User: Here are a target, a type II toxin-antitoxin system RelE/ParE family toxin from Prosthecobacter sp., and an antibody Fv.

Target: MTPITWDDEAKCELNCSALYLAKRGGRELGERFLKEVETAVAGAGNDPARHRKFRRDARKVRVERFPYHVVYWHDEADGSIHIVAIAHTSREPDYWRERVPN

Starting antibody: VH: EVQLLESGGGVVQPGGSLRLSCAASGFTSSNYAMNWVRQAPGRGLEWVSAISGIRGRTYYADSVKGRFTISRDNSKNTLYLQMNSLRAEDTAVYYCAKARGSILQNAYFDPLEYWGQGTLVTVSS VL: DIVMTQSPLSLPVTPGEPASISCRSSQSFLQNGRDPYLDWYLQKPGQSPQLLIYLVLFLLSGVPDRFSGSGSGTDFTLKISRVEAEDVGVYYCMQSVQYPRTFGQGTRLEIK

The predicted pose of the binder on its target:
């Protein structure tokens, strides 16, 4: 059970994206988005090194069926992961760079 | 099955102390934000205190700061509220509440998904 | 602190009719121009509170579709499309944007 922490802006992105999707495509769509993010975060927590580093020592995992990635940073010292962003694929690739803990 | 059971309520004089307990079962309470919420007789709900998941940061309503201390014992999966310098306005049913879901493991943004049945604290002379 | 103000405080309803409960915050919840962390709870007579709606509009699993939530900024609404006897109780909104978390005063829904 890997410790998971969230950047405050990542948490905002999660909730705001879920609300956006629900307003545009109905409540069930927003609920599916939240569930797919939970699955992606759980996957990152189960095997933090599985996904290659891509930018700023961060890693990403796709949110299935949605144009989003979970961007996370793996603290190898204590084994935890830090959720850096819930990033829409249209956003600038490293707009979250100031959120990375190191 | 998530269950929360509060205990330790009772009658106490102003200026006195009580310690409330909330025994958690069906989940590991240190992974979630845990909260105390109170309700004075015939009144609405008032959030009192929270302790965050793994990092254990604590938060308090202004009305109880300096008098109440939230804590937990992970070996017993139990949440506590130490209440000192009790006042008449602290008379209430005190509820223990678990924040929702593993997606968000931060107390101050998660809704209160599961609630205990409450324990009554009466402060009277 | 953010003060949450509910209206009406008492809401008698005939079964089968719609109900609407308003919750207004003393400060806008919009951070970065987005919707706020606003939840709705129901306390049925003699029971502990129960979560109904989180993040303005998402229903907790098992909550009937006749319940809905909406709003943004400072104004939020819970609606019941067709009130049933089991919906009786006191409804509270709560903000989780900042500490301390704060509830509205409650709206007592009763069958008349």
């Amino acid at each position: 059970m890997t410790p998971i922490t969230w950047d405050d802006e990542a948490k905002c992105e999660l909730n705001c994206s879920a609300l956006y999707l629900a307003k545009r495509g109905g409540r069930e769509l927003g609920e599916r988005f939240l569930k797919e993010v939970e699955t992606a975060v759980a996957g990152a927590g189960n095997d933090p090194a599985r996904h290659r580093k891509f930018r700023r020592d961060a890693r990403k995992v796709r949110v299935e069926r949605f144009p989003y990635h979970v961007v996370y940073w793996h603290d190898e010292a204590d084994g935890s992961i830090h959720i850096v962003a819930i990033a829409h694929t249209s956003r600038e690739p490293d707009y979250w760079r100031e959120r990375v803990p190191n | 099955e998530v269950q929360l059971l509060e205990s330790g309520g009772g009658v106490v004089q102003p200026g006195g102390s009580l310690r409330l307990s909330c025994a958690a079962s069906g989940f590991t309470s240190s992974n979630y934000a845990m909260n105390w919420v109170r309700q004075a007789p015939g009144r609405g709900l008032e959030w009192v205190s929270a302790i965050s998941g793994i990092r254990g940061r604590t938060y308090y309503a202004d009305s109880v700061k300096g008098r109440f201390t939230i804590s937990r014992d992970n070996s017993k999966n139990t949440l506590y509220l130490q209440m000192n310098s009790l006042r008449a306005e602290d008379t209430a049913v005190y509820y223990c509440a678990k924040a929702r879901g593993s997606i968000l493991q931060n107390a101050y943004f998660d809704p209160l998904e599961y609630w205990g049945q409450g324990t009554l604290v009466t402060v009277s002379s | 602190d953010i003060v949450m103000t509910q209206s009406p405080l008492s809401l008698p309803v005939t079964p089968g009719e719609p109900a609407s409960i308003s919750c207004r915050s003393s400060q806008s919840f919009l951070q970065n121009g987005r919707d706020p962390y606003l939840d709705w709870y129901l306390q049925k007579p003699g029971q502990s509170p129960q979560l109904l709606i989180y993040l303005v509009l998402f229903l907790l699993s098992g909550v009937p579709d006749r319940f809905s939530g909406s709003g943004s900024g400072t104004d939020f609404t819970l609606k019941i499309s067709r009130v049933e006897a089991e919906d009786v109780g006191v409804y509270y909104c709560m903000q989780s944007v900042q500490y301390p978390r704060t509830f509205g005063q409650g709206t007592r829904l009763e069958i008349k």

Where do they meet?

Expert: Light-chain CDR-L1 and CDR-L2 face a helical surface running from the target's Asn15 to Glu31, while heavy-chain CDR-H3 reaches its Trp6, Leu14 and Glu38. Numbering is sequential along each chain. All structures and effects on binding here come from computation, not experiment.

User: Light-chain Phe58 rests against the target's Ala18, Leu19, Ala22, Arg27, Gly30 and Glu31. What does phenylalanine 58 to leucine do?

Expert: The modelled interaction gets weaker, with no reliable pose. Leucine probably cannot cover the broad patch that the flat ring spans.

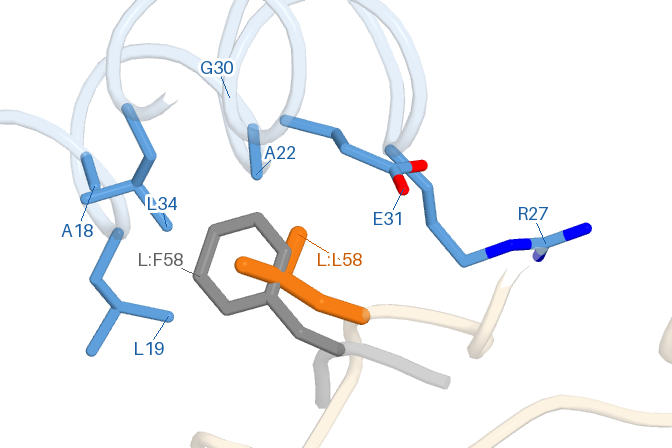
Light-chain phenylalanine 58 to leucine (old side chain gray, new orange) with target residues in blue, including Ala18, Leu19, Ala22 and Gly30. Each close-up shows one of several predicted models, with close polar atoms joined by dashes; the description keeps to bonds found in a majority of the models.

User: Light-chain Leu55 touches the target's Asn15 and Leu19. What about leucine 55 to tyrosine?

Expert: It scores below the start, and its placement is uncertain. The larger ring may crowd the helix.

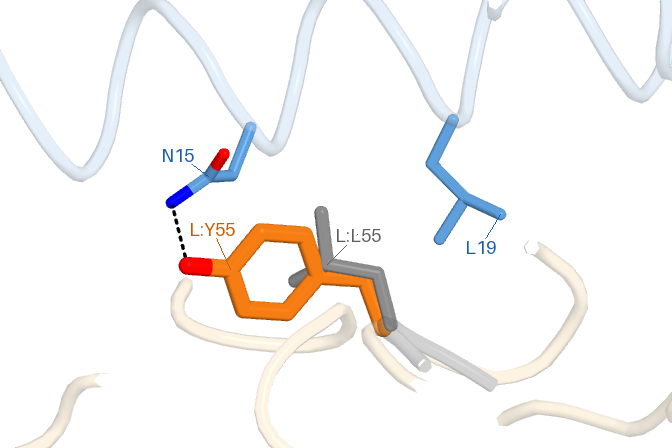
Light-chain leucine 55 to tyrosine beside target Asn15 and Leu19.

User: Take heavy-chain isoleucine 103 to methionine, with light-chain aspartate 35 to leucine and leucine 57 to aspartate. Ile103 has a backbone hydrogen bond to the target's Trp6 and touches Leu14, Val37 and Glu38. Asp35 grazes its Cys16, and Leu57 meets its Leu19 and Ala22.

Expert: The calculation disfavors the combination. No dependable pose emerges, and this variant alone cannot separate the edits.

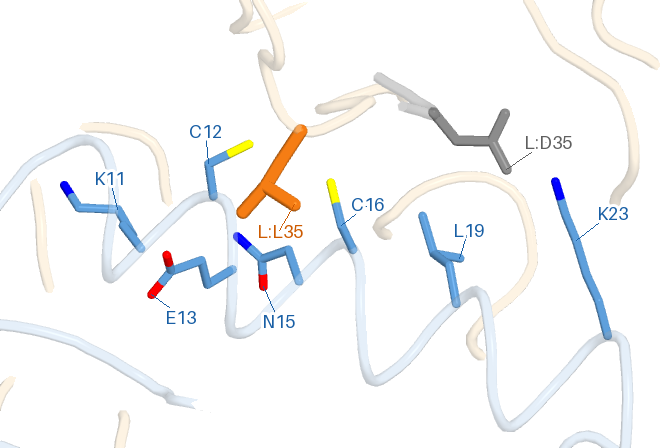
Light-chain aspartate 35 to leucine, overlaid on the earlier pose, near target Cys12, Asn15 and Cys16.

User: And light-chain leucine 57 to aspartate alone, at that contact with the target's Leu19 and Ala22?

Expert: That is a large predicted loss, without a trustworthy pose. A carboxylate is probably costly against nonpolar side chains. The preceding variant fares less badly, so one or both of its other edits may compensate.

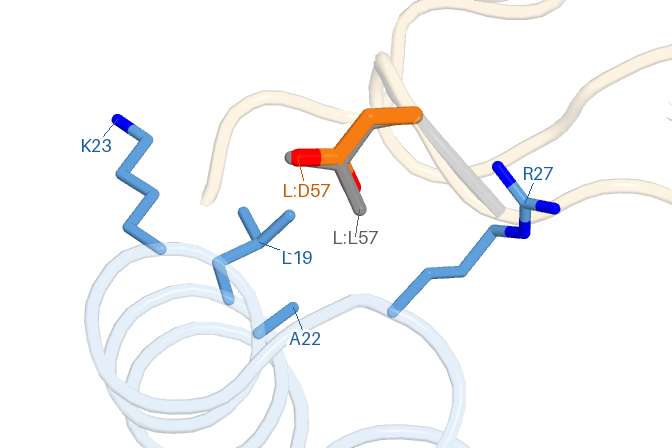
Light-chain leucine 57 to aspartate, overlaid on the earlier pose, with target Leu19, Ala22, Lys23 and Arg27.

User: What about light-chain arginine 34 to leucine with tyrosine 54 to glutamate? Arg34 has no consistent contact, and framework Tyr54 only brushes the target's Leu34.

Expert: The pair is predicted to impair binding severely, and the pose is unresolved. Such sparse contacts don't explain it, though Tyr54 might support the neighboring loop.

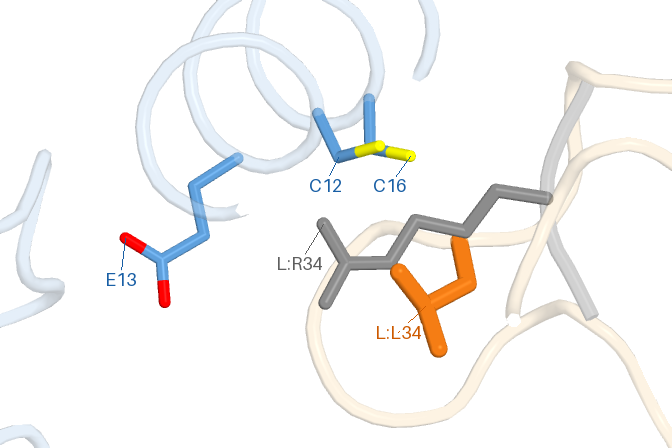
Light-chain arginine 34 to leucine near target Cys12, Glu13 and Cys16.

User: Heavy-chain Ser102 hydrogen-bonds to the target's Glu38, and light-chain Leu59 leans on its Arg27. How do serine 102 to threonine and leucine 59 to tyrosine fare?

Expert: They score below the start, with no settled pose. Both add bulk, and either might fit poorly.

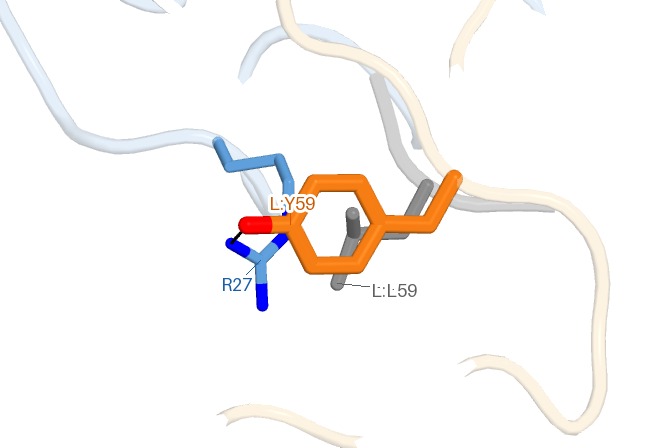
Light-chain leucine 59 to tyrosine beside target Arg27.

User: Heavy-chain Gln105 just reaches the target's Ile4. What does glutamine 105 to valine do?

Expert: The modelled interaction gets stronger, and this becomes the running best. Valine makes no lasting contact, but light-chain Arg34 gains a salt bridge to the target's Glu9. The effect may be indirect, through the shape of CDR-H3.

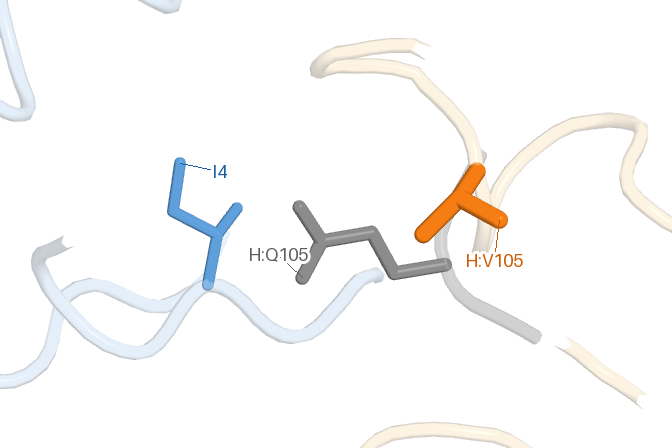
Heavy-chain glutamine 105 to valine near target Ile4.

User: On that background, consider heavy-chain tyrosine 108 to arginine, with light-chain arginine 34 to isoleucine and leucine 57 to threonine. Tyr108 touches the target's Leu14, Arg34 its Glu9 and Cys12, and Leu57 its Leu19 and Ala22.

Expert: This variant is strongly disfavored by the calculation and cannot be placed reliably. Giving up the salt bridge or nonpolar packing could contribute, but no edit is isolated.

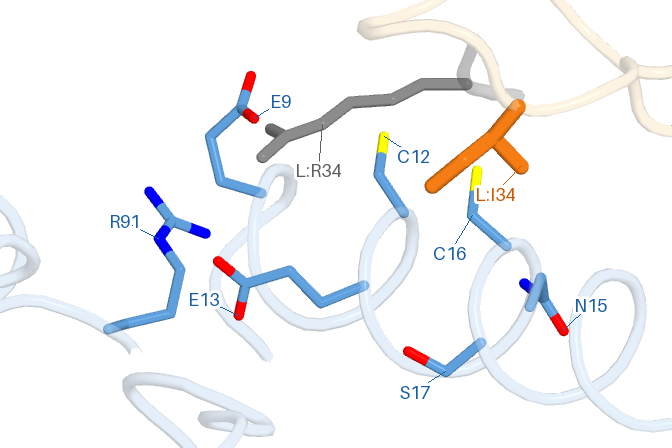
Light-chain arginine 34 to isoleucine, overlaid on the earlier pose, near target Glu9, Cys12 and Glu13.

User: What about light-chain phenylalanine 58 to arginine with leucine 59 to phenylalanine? Phe58 now covers the target's Ala18, Ala22, Arg27, Gly30, Glu31 and Leu34, while Leu59 still meets Arg27.

Expert: It scores far below the running best, with an uncertain pose. Losing the ring at 58 is a plausible cause, given the leucine result there, though the edit at 59 may contribute.

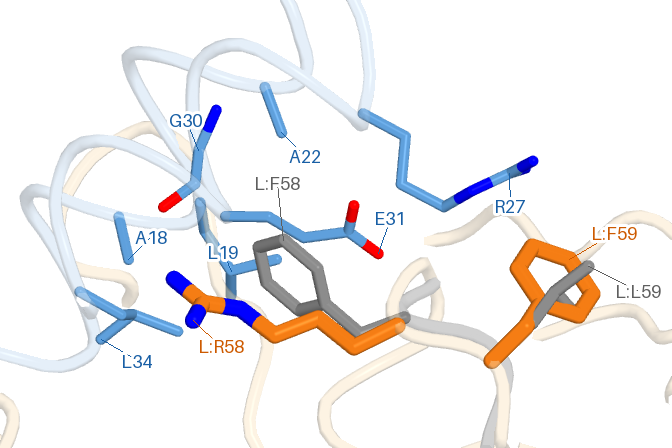
Light-chain phenylalanine 58 to arginine and leucine 59 to phenylalanine, overlaid on the earlier pose, with target Ala22, Arg27, Gly30 and Glu31.

User: Take heavy-chain serine 102 to asparagine and leucine 104 to lysine, plus light-chain leucine 59 to alanine. Ser102 bonds to the target's Glu38, Leu104 lies against its Trp6 and Glu38, and Leu59 touches its Arg27.

Expert: The modelled interaction gets much weaker, and no clear pose appears. A charge beside the target's Trp6 may be unwelcome, but any of the edits could be responsible.

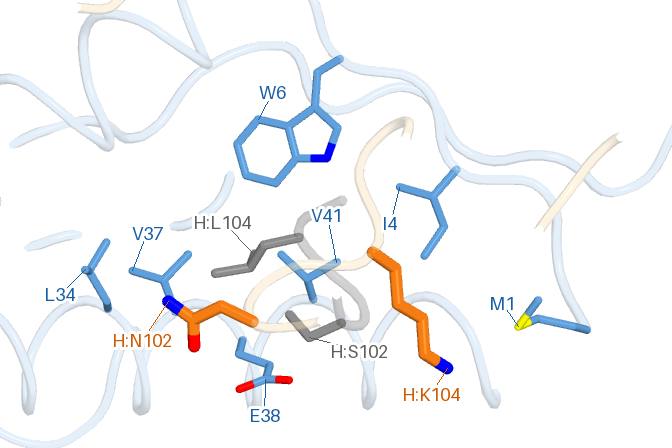
Heavy-chain leucine 104 to lysine and serine 102 to asparagine near target Trp6, Val37 and Glu38.

User: Heavy-chain Ile103 now contacts the target's Met1, Ile4 and Ala42, and light-chain Leu55 its Asn15 and Leu19. What of isoleucine 103 to glutamine with leucine 55 to arginine?

Expert: The predicted loss is large, and the arrangement unclear. Both put long polar side chains into largely nonpolar surroundings, which may be the cost.

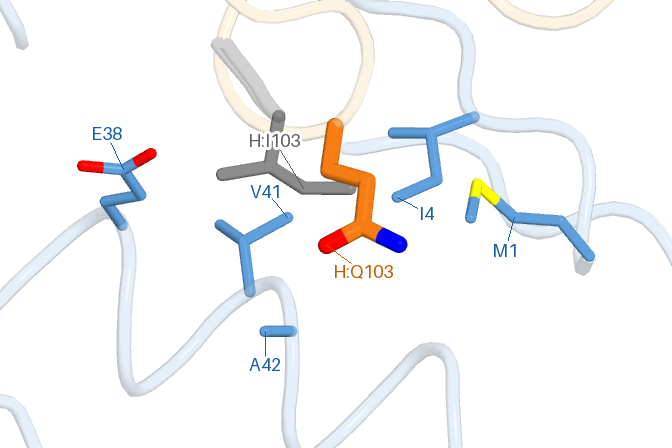
Heavy-chain isoleucine 103 to glutamine near target Met1, Ile4 and Ala42.

User: And light-chain leucine 59 to asparagine alone, where leucine touches the target's Arg27?

Expert: It scores about level, so the running best stays. Asparagine hydrogen-bonds to Arg27, while light-chain Arg34 loses its salt bridge to the target's Glu9. These changes may offset each other, and position 59 seems to tolerate a polar residue.

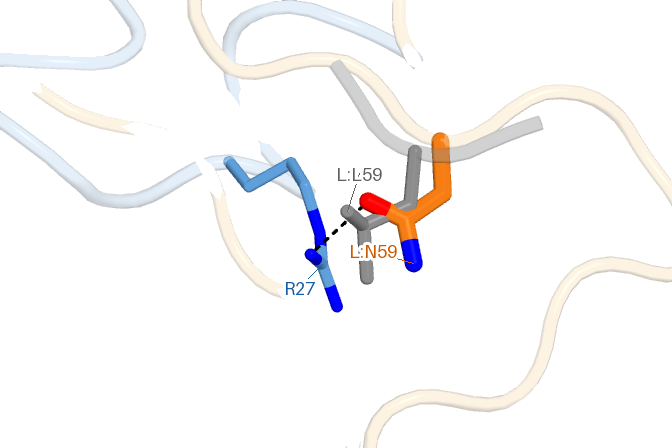
Light-chain leucine 59 to asparagine beside target Arg27.

User: Consider heavy-chain isoleucine 103 to phenylalanine and tyrosine 108 to histidine, with light-chain leucine 55 to tyrosine. The old residues touch, respectively, the target's Met1, Ile4 and Ala42; Leu14; and Asn15 and Leu19.

Expert: They are predicted to impair binding greatly, leaving the pose in doubt. Tyr55 is already disfavored alone, and a ring at 103 may add crowding.

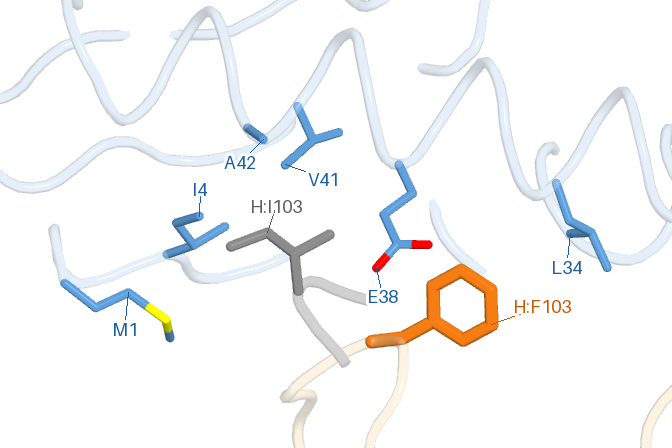
Heavy-chain isoleucine 103 to phenylalanine, overlaid on the earlier pose, near target Met1, Ile4, Val41 and Ala42.

User: What about heavy-chain asparagine 31 to tyrosine, leucine 104 to threonine and tyrosine 108 to asparagine? Asn31 has no regular contact, Leu104 meets the target's Trp6 and Glu38, and Tyr108 its Leu14.

Expert: Together they give a predicted gain and become the running best. Tyr31 rests on the target's Pro3, Thr104 skims its Trp6, and Asn108 has no persistent contact. Heavy-chain Ile103 also reaches Pro3, while heavy-chain Asn106 hydrogen-bonds to the target's Asp8 and heavy-chain Asp110 forms a salt bridge with its Lys11. CDR-H3 seems to resettle, though no single edit can be credited.

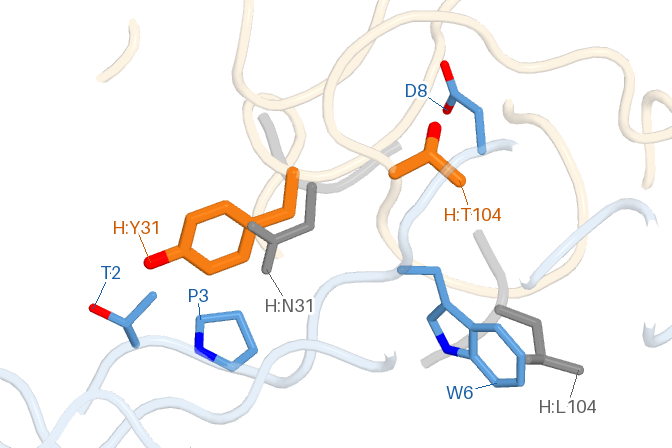
Heavy-chain leucine 104 to threonine and asparagine 31 to tyrosine, with the old binder overlaid on the new pose, near target Pro3, Trp6 and Asp8.

User: Heavy-chain Ile103 now touches the target's Pro3 and Ile4 and bonds backbone to backbone with its Trp6. Light-chain Asp35 has no stable contact. What do isoleucine 103 to glycine and aspartate 35 to leucine do?

Expert: The modelled interaction gets much stronger, and both edits are kept. Gly103 retains the backbone bond, and Leu35 packs against the target's Cys12, Asn15 and Cys16. Heavy-chain Ser102 gains packing on the target's Ile4 and a backbone hydrogen bond to its Lys11, which heavy-chain Thr104 also touches. Light-chain Tyr37, Leu57 and Phe58 lose packing on the target's Asn15, Ala22 and Arg27, respectively. Glycine may let the loop sit closer while leucine covers the helix, but their shares are unknown.

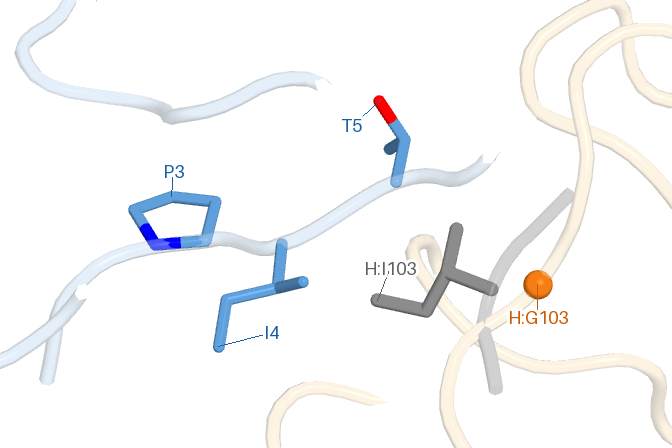
Heavy-chain isoleucine 103 to glycine near target Pro3, Ile4 and Thr5.

User: Which design is best overall?

Expert: That last variant, which scores far above the start and has a confidently predicted interface. It carries heavy-chain Tyr31, Gly103, Thr104, Val105 and Asn108, plus light-chain Leu35.

Final antibody: VH: EVQLLESGGGVVQPGGSLRLSCAASGFTSSYYAMNWVRQAPGRGLEWVSAISGIRGRTYYADSVKGRFTISRDNSKNTLYLQMNSLRAEDTAVYYCAKARGSGTVNANFDPLEYWGQGTLVTVSS VL: DIVMTQSPLSLPVTPGEPASISCRSSQSFLQNGRLPYLDWYLQKPGQSPQLLIYLVLFLLSGVPDRFSGSGSGTDFTLKISRVEAEDVGVYYCMQSVQYPRTFGQGTRLEIK

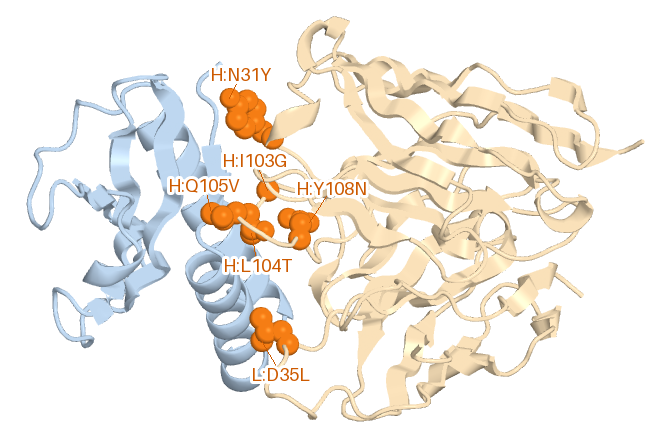
The whole final complex, with the target pale blue, the binder pale orange and side chains that differ from the start as orange spheres.

User: What does this target want from a binder?

Expert: At the target's N-terminal strand, the predictions favor backbone pairing and compact side chains. Heavy-chain Gly103 and Val105 bond to the backbone of the target's Trp6, flanked by heavy-chain Tyr31 on its Pro3 and Ile54 on its Thr5. They also favor polar partners just beyond: heavy-chain Thr104 and Asn106 for the target's Asp8, and acidic Asp110 for its Lys11.

On the helices, they favor mostly nonpolar light-chain cover: an aromatic ring at 58 over the target's Ala18, Leu19, Ala22 and Gly30, and leucines at 35, 55 and 57, with Tyr37 hydrogen-bonding to its Asn15. Light-chain 59 accepts leucine or asparagine.

The clearest things to avoid in the light chain are aspartate at 57, tyrosine at 55 and leucine in place of Phe58. Larger residues at heavy-chain 102 and 103 also look unpromising, but appear only alongside other edits.